# Mutating a minibinder against a ferritin-like diiron protein

The target was a ferritin-like diiron domain-containing protein from Gammaproteobacteria, and the sequence used may represent just one domain of it.

Target sequence: MNTTFKTLENLLHNAIDIHHRAGLLYRSLATSTTDERCHMLLDEMAGKEDQMATLIKEFAERAQPRILNTYLQYTLEENPEDVIAAAAPEGAVTITEIGELGQKLHSYQIGLMEGALREVASGEACELLQDILQLEKAEGRAFTRRADSVYGM

The binder was a helical miniprotein of 71 residues.

Starting binder sequence: SMTKSEILYKIFLALLKELEKYKGKSEEELKKEAIEFLENIRKEYDLDDSQVEQLVILAMSTARRMARQNR

Predicted starting complex, target first:
Amino acid sequence: MNTTFKTLENLLHNAIDIHHRAGLLYRSLATSTTDERCHMLLDEMAGKEDQMATLIKEFAERAQPRILNTYLQYTLEENPEDVIAAAAPEGAVTITEIGELGQKLHSYQIGLMEGALREVASGEACELLQDILQLEKAEGRAFTRRADSVYGM
Amino acid sequence: SMTKSEILYKIFLALLKELEKYKGKSEEELKKEAIEFLENIRKEYDLDDSQVEQLVILAMSTARRMARQNR
């Protein structure tokens, strides 16, 4: 059964949870890798996920309850649990696989916000989602640049 | 010792306080002041480009919403 968000608040809590889970996945992989570059990259990626979860939480905590209760009726094509489970590599990870994992989970988060924007008619809820989408896009651009220049990916 | 997320949050709060000095200014001017504040401290806190951009987005969004609530 696919996940359906009834309100903006449900969506935001889910987005925070996906970032939290992605951070946990990266930390788990970091503890099991023997490659120092992989360990450093995963550690950095986990920290960025924690920071993003914090930023989205700040948006949610500062929003009026009226805005948070905005009806969405947004049904995901893929549940976040399935995306994270399918993205989790088996065995030892390479630097390329880590980059691909990061890109996949980031693209999923972008798609989540874009899908929600299609369901919100106008107003402050739409503006808040657009702001969050821009937070996600800023992270994706920085990740791509850093992966290329620092980690040789 | 503070986590990177805790440091980011404290910077965000400091930025909001700084922007109060520019109450009544245009959104463009507030954004310029937000960027200047963050650029002045980014080396000390090792902020990258995305963190600066994200803090600006969050602070401007917060200021916009607070301005509406005070109307």

The site lay mainly on two helical stretches of the target, from Gly47 to Arg62 and from Glu124 to Ala142. Hydrophobic Met52, Leu55, Phe59 and Leu135 sat among charged residues such as Lys48, Glu58, Asp131 and Glu139. The starting binder met this surface with its first and third helices and the loop preceding the third.

All structures and binding changes here were computed by a model, not measured. In each round, a script mutated the running best, the top-ranked binder up to that point.

## Round 1

With p.Ser61Tyr + p.Arg64Phe in place, the target was predicted to be engaged far worse than by the running best, then the starting design.

Binder Ser61 had packed against target Phe59 and hydrogen-bonded to Asp131, while binder Arg64 had formed a salt bridge with that same aspartate. The variant could not be placed reliably on the target. Bulky aromatic rings may have crowded this spot, but neither mutation could be blamed alone. The pair was discarded.

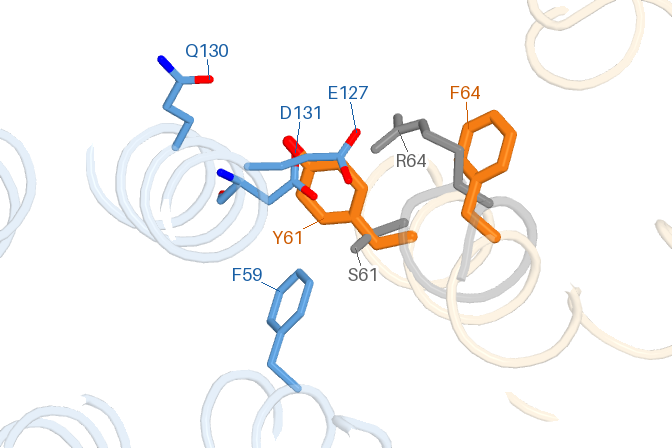
p.Ser61Tyr + p.Arg64Phe laid onto the earlier pose near target Phe59, Glu127, Gln130 and Asp131, with old side chains gray, new ones orange and target residues blue. These views use one predicted model apiece and draw its polar contacts as dashes; the discussion ignores those that don't recur across predictions.

## Round 2

For p.Lys31Arg, the computed verdict was weaker binding than the running best.

Binder position 31, in the second helix, made no consistent contact with the target as either lysine or arginine, and the charge was conserved. The contacts did not explain the loss, and lysine stayed.

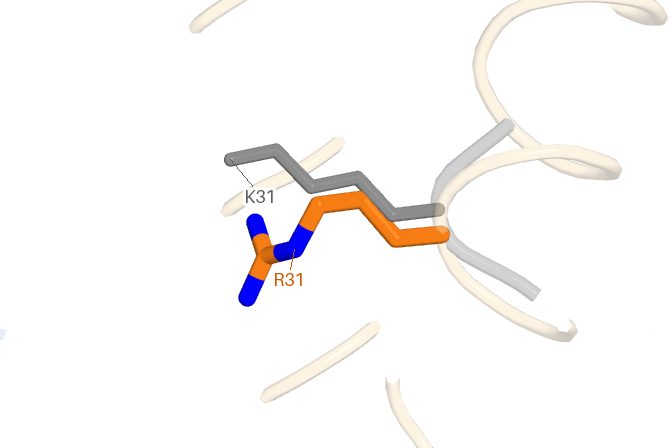
p.Lys31Arg, with no target residue close enough to be drawn.

## Round 3

The p.Arg64Met variant looked, in the model, like a far worse binder than the running best.

Methionine kept a long, flexible side chain but removed the charge that paired with target Asp131. No trustworthy pose emerged, so there were no new contacts to inspect, and the missing salt bridge could not be established as the cause. Arginine was retained.

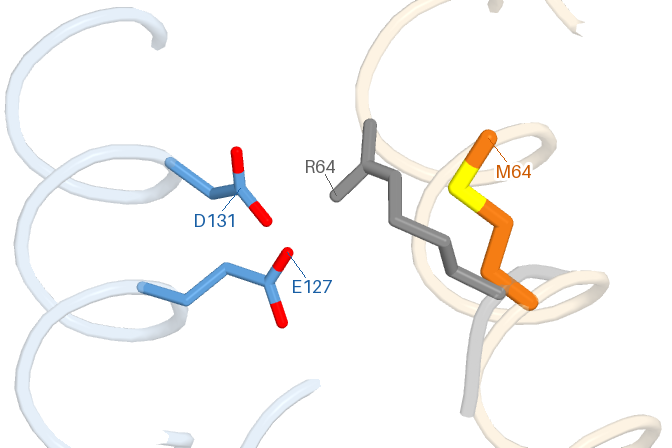
p.Arg64Met laid onto the earlier pose, beside target Glu127 and Asp131.

## Round 4

The model indicated that p.Gln54Lys + p.Gln69Glu left the interface about as strong as in the running best.

Binder Gln54, in the third helix, had packed against target Leu55 and Leu135, hydrogen-bonding to Glu139 and the Leu135 backbone. Lysine packed against Met52 and Leu135 and formed a salt bridge with Glu139, but gave up Leu55 and the backbone bond. Binder Glu69 kept its predecessor's contact with target Gln64 and added a hydrogen bond. Gains and losses may have cancelled, and neither mutation was kept.

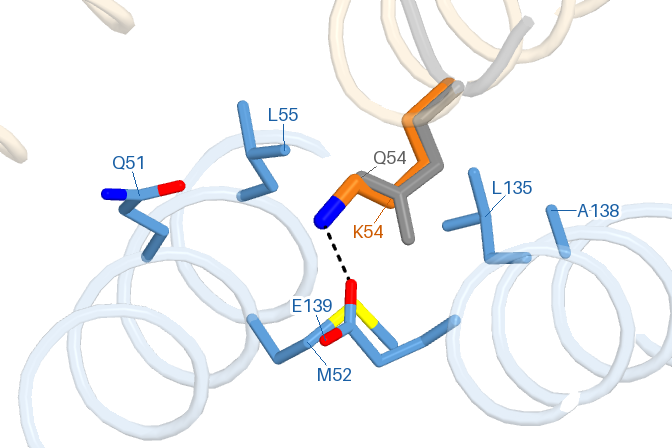
p.Gln54Lys among target Gln51, Met52, Leu55, Leu135, Ala138 and Glu139.

## Round 5

With p.Leu58Val, the binder's predicted affinity ranked alongside that of the running best.

Binder Leu58, in the third helix, had rested on target Glu58 and Phe59. Valine touched Leu55, Phe59 and Leu135, while binder Phe12 picked up the contact with target Glu58. This greasy patch apparently accepted either aliphatic side chain, and leucine stayed.

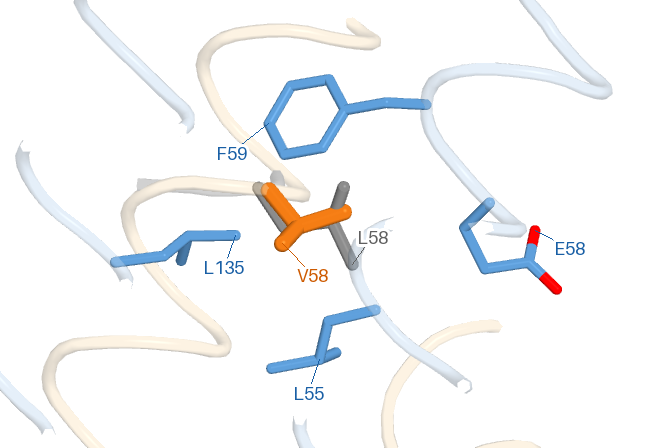
p.Leu58Val facing target Leu55, Glu58, Phe59 and Leu135.

## Round 6

In this binder, p.Leu8Phe + p.Asp48Gly sharply reduced predicted binding relative to the running best.

Binder Leu8, in the first helix, had packed against target Gln51 and Leu55, and the binder's loop residue Asp48 had paired with target Lys48. The variant's placement was uncertain. Phenylalanine may have been too large, or glycine may have loosened the loop while removing its charge. These possibilities could not be separated, and both mutations were dropped.

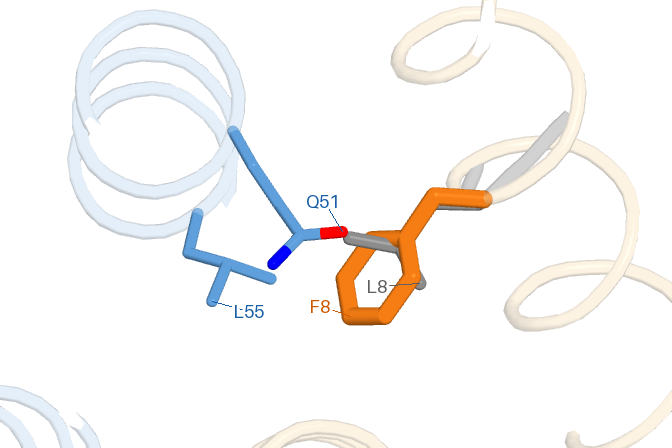
p.Leu8Phe near target Gln51 and Leu55.

## Round 7

With p.Tyr9Lys + p.Thr62Leu, the target was modelled as better engaged than by the running best.

Binder Tyr9 had simply leaned on target Glu58. Lysine kept that packing, reached Thr54 and formed a salt bridge with Glu58. Along the same helix, binder Ser5, Phe12 and Leu16 gained contacts with target Gln51, Glu58 and Arg62, respectively, although binder Gln69 left target Gln64. Binder Thr62 had only grazed target Arg62, and Leu62 found no stable partner.

The new charge pair offered a plausible explanation, but neither mutation was tested alone. Both were carried forward in the new running best.

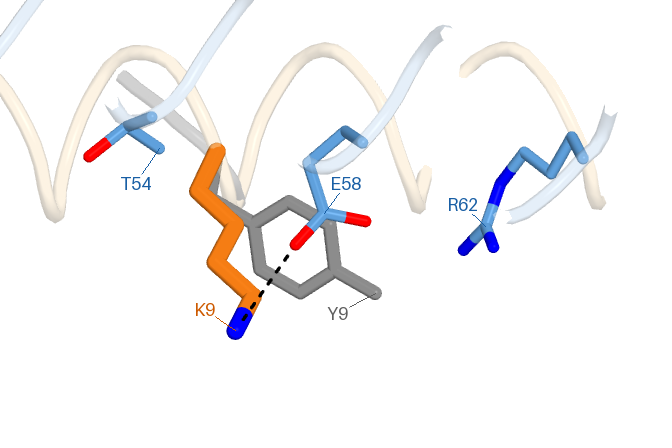
p.Tyr9Lys with target Thr54, Glu58 and Arg62.

## Round 8

The call on p.Gln51Asn was improved predicted binding over the running best.

Binder Gln51, early in the third helix, had both packed against and hydrogen-bonded to the target's own Gln51. Asparagine, one methylene shorter, kept only the hydrogen bond. Binder Ser5 gained hydrogen bonds to the backbone of target Asp50 and Gln51, while binder Lys9 lost touch with target Thr54. The shorter amide may have let the first helix settle more favorably. This variant became the running best.

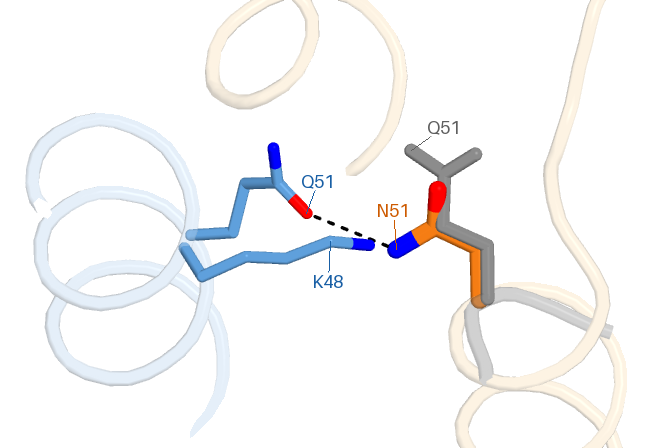
p.Gln51Asn beside target Lys48 and Gln51.

## Round 9

The p.Arg68Lys variant looked like neither a better nor a worse binder than the running best in the prediction.

Near the end of the third helix, binder Arg68 had formed salt bridges with target Glu124 and Glu127 and packed against Glu124. Lysine retained only the Glu127 bridge, suggesting that a positive charge here sufficed without arginine's broader reach. Arginine remained.

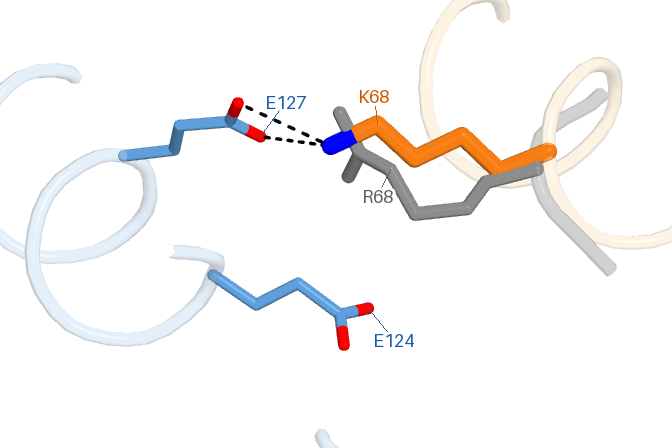
p.Arg68Lys opposite target Glu124 and Glu127.

## Round 10

According to the model, p.Leu16Lys + p.Ser50Asn weakened the interface relative to the running best.

Binder Lys16 packed against target Arg62 as leucine had, but brought like charges together. Binder Ser50 had hydrogen-bonded to target Lys48 and Glu139; asparagine kept Glu139, lost Lys48 and touched Ala142. Binder Gln54 also traded its bond to the target Leu135 backbone for one to Glu139. Repulsion from Arg62 was a possible cause, though not an isolated one. The pair was rejected.

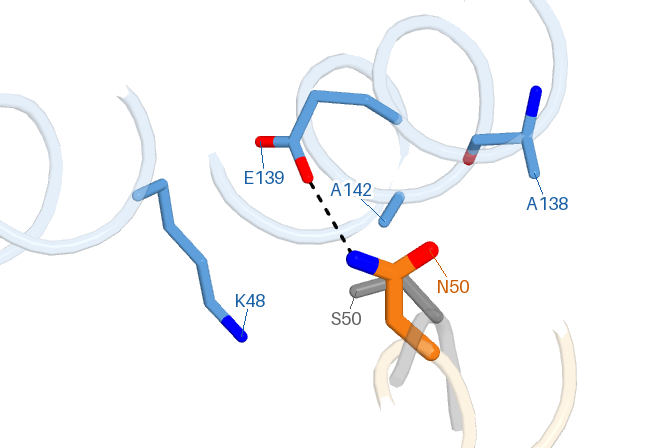
p.Ser50Asn near target Lys48, Ala138, Glu139 and Ala142.

## Round 11

With p.Leu13Phe, the binder was expected to rank level with the running best.

Binder Leu13, in the first helix, had only brushed target Glu58 and Arg62. Phenylalanine packed against Arg62, as aromatic rings often do with arginine, but this peripheral contact seemed to add little. It was not adopted.

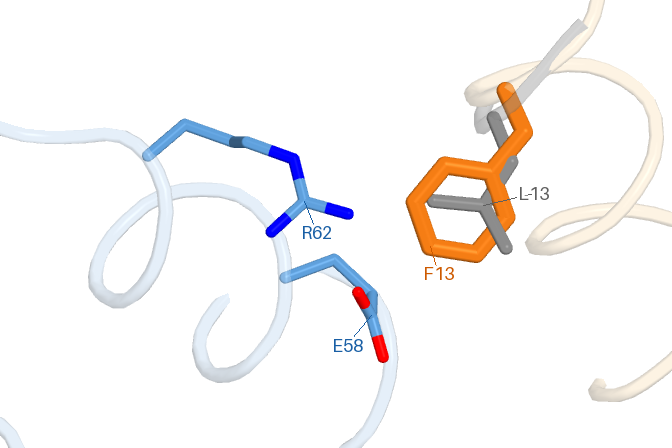
p.Leu13Phe next to target Glu58 and Arg62.

## Round 12

In this binder, p.Asp48Glu left computed binding essentially unaltered from the running best.

The longer acid in the binder's loop preserved the salt bridge to target Lys48. Binder Ser50 lost its hydrogen bonds to target Lys48 and Glu139, which suggested that those bonds were not decisive. Aspartate was kept.

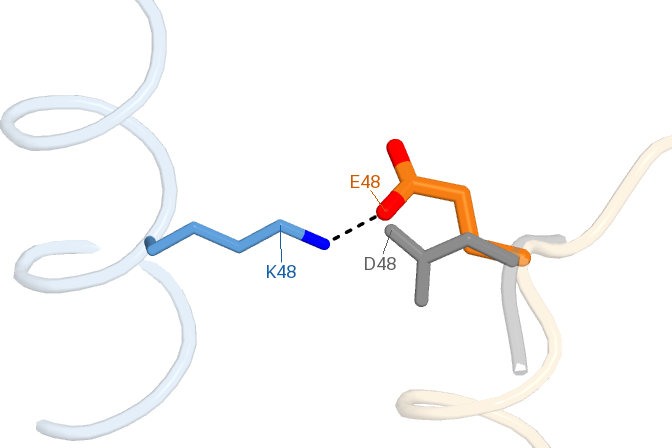
p.Asp48Glu with target Lys48.

## Round 13

With p.Arg65Leu in place, predicted engagement of the target was worse than for the running best.

Binder Arg65, in the third helix, had packed against target Phe59. Leucine touched both Phe59 and Arg62, but the pose shifted. Binder Ser5, Lys9 and Phe12 gained contacts with target Gly47, Thr54 and Leu55, respectively. However, Ser5 lost its bonds to the target backbone, and binder Lys4 left target Gln51. Arginine's long side chain may have helped hold the better orientation, and it was retained.

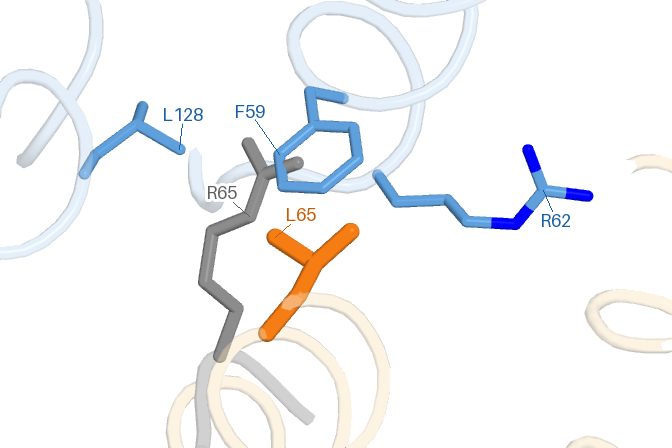
p.Arg65Leu near target Phe59, Arg62 and Leu128, with the old binder laid onto the new pose.

## Round 14

For p.Asp49Glu, the modelled binding was unchanged relative to the running best.

Binder Asp49, at the start of the third helix, had scarcely reached target Arg145. Glutamate's extra length allowed a salt bridge. Such pairs often contribute little at an interface's edge, where water competes for both charges, and that may have applied here. The mutation was not kept.

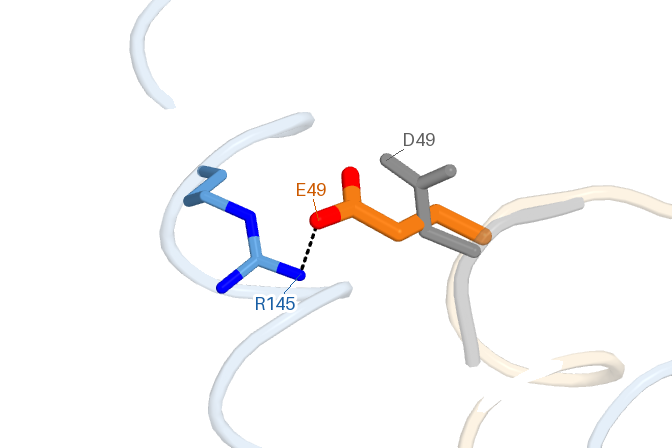
p.Asp49Glu beside target Arg145.

## Round 15

The p.Leu8Val variant looked like a worse binder than the running best, by the model's estimate.

Binder Leu8 had spanned target Gln51 and Leu55, whereas valine reached only Leu55. Binder Lys4 also lost target Gln51, and Ser5 lost its bond to that residue's backbone. New contacts from binder Ser5 and Lys9 to target Thr54 did not compensate. Valine, smaller and less suited to helices, probably seated the first helix less well. Leucine stayed.

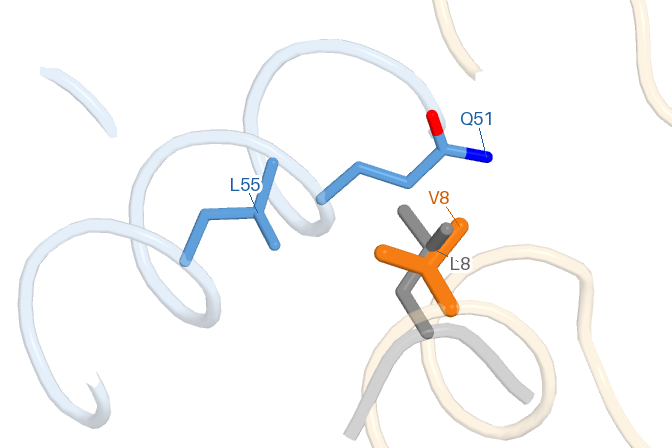
p.Leu8Val facing target Gln51 and Leu55.

## Round 16

The model predicted that p.Ser5Tyr + p.Leu8Val weakened the interface compared with the running best.

Binder Tyr5 lay against target Gly47 and Lys48, giving up serine's bonds to the Asp50 and Gln51 backbone. Binder Val8 touched both target Gln51 and Leu55 this time, but binder Lys4 again lost Gln51. Binder Lys9, Asp49 and Asn51 gained contacts with target Thr54, Arg145 and Lys48, respectively. Valine alone had already been unfavorable, so tyrosine failed to rescue it but was not shown to be harmful itself. Both were discarded.

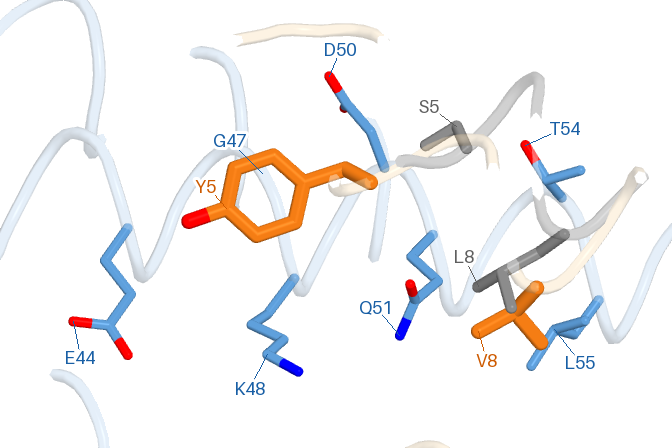
p.Ser5Tyr + p.Leu8Val with target Glu44, Gly47, Lys48, Asp50, Gln51, Thr54 and Leu55.

## Round 17

With p.Arg64Leu, the binder ranked about even with the running best in predicted binding.

Leucine gave up the salt bridge to target Asp131 and only skimmed Glu127, while binder Arg68 stopped packing against target Glu124. The bridge therefore appeared dispensable in this design. Methionine had fared far worse in round 3, but in an earlier binder, and the contacts did not explain the difference. Arginine remained.

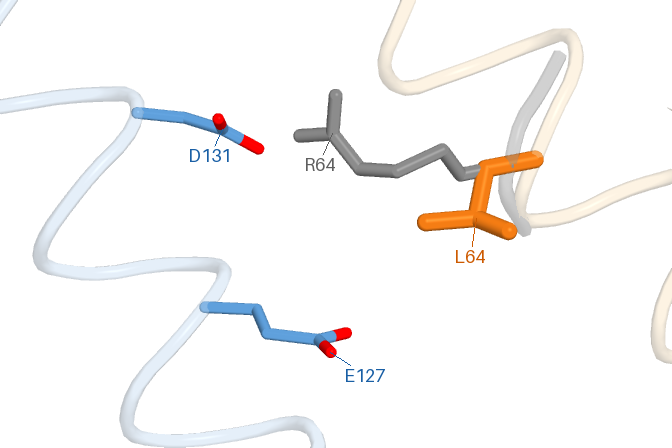
p.Arg64Leu near target Glu127 and Asp131.

## Round 18

In this binder, p.Gln54His boosted predicted binding above the running best.

Binder Gln54 had packed against target Leu55 and Leu135 and bonded to the Leu135 backbone. Histidine lost that bond but packed against Met52, Leu55, Leu135 and Glu139, and hydrogen-bonded to Glu139. Binder Ser61 gained packing on target Asp131. Binder Ser5 stopped packing on target Gln51, Phe12 left target Arg62, and Ser50 lost its bond to target Glu139.

Histidine's flat, polar ring seemed to suit a hydrophobic recess bordered by an acid. Unlike lysine in round 4, it reached Met52 without abandoning Leu55. The mutation was carried forward.

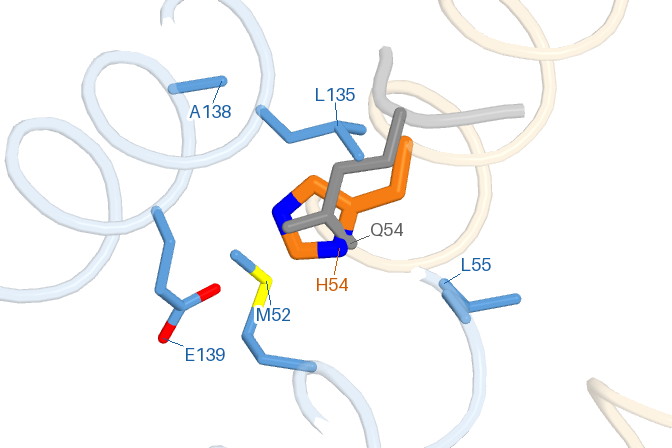
p.Gln54His among target Met52, Leu55, Leu135, Ala138 and Glu139.

## The best design and what the target wanted

The best design overall carried p.Tyr9Lys + p.Gln51Asn + p.Gln54His + p.Thr62Leu. It was predicted to bind far better than the starting design, with a confidently modelled interface in which binder Leu62 now also touched target Phe59.

Final binder sequence: SMTKSEILKKIFLALLKELEKYKGKSEEELKKEAIEFLENIRKEYDLDDSNVEHLVILAMSLARRMARQNR

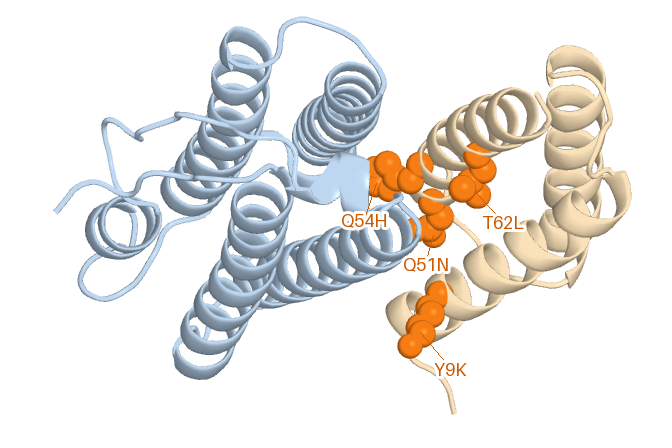
The whole final complex, with the target pale blue, the binder pale orange and side chains that differ from the start as orange spheres.

The predictions favored covering the target's Leu55, Phe59 and Leu135 with hydrophobic side chains, supplied by binder Leu8, Phe12, Ile57 and Leu58. Valine was tolerated at binder position 58 but not at position 8. Individual mutations supported histidine at binder position 54, between target Met52, Leu55 and Glu139, and a short amide at binder position 51, facing target Gln51. They also favored keeping binder Arg65 over target Phe59.

Around this core, the favored design matched charges: binder Lys9 with target Glu58, an acid at binder position 48 with target Lys48, binder Glu53 with target Arg141, and a base at binder position 68 with target Glu127. Small, polar binder Ser5 and Ser61 bonded to the target backbone and Asp131, respectively. Some of these residues were never varied alone, so their individual worth remained uncertain.

The predictions argued against leucine at binder position 65, methionine at 64 and, for unclear reasons, arginine at 31. They also disfavored, as pairs, aromatics at 61 and 64, Phe8 with Gly48, and Lys16 with Asn50. Extra contacts at the rim brought no predicted gain by themselves, and the favored changes went with a well-seated first helix and fuller packing in the center.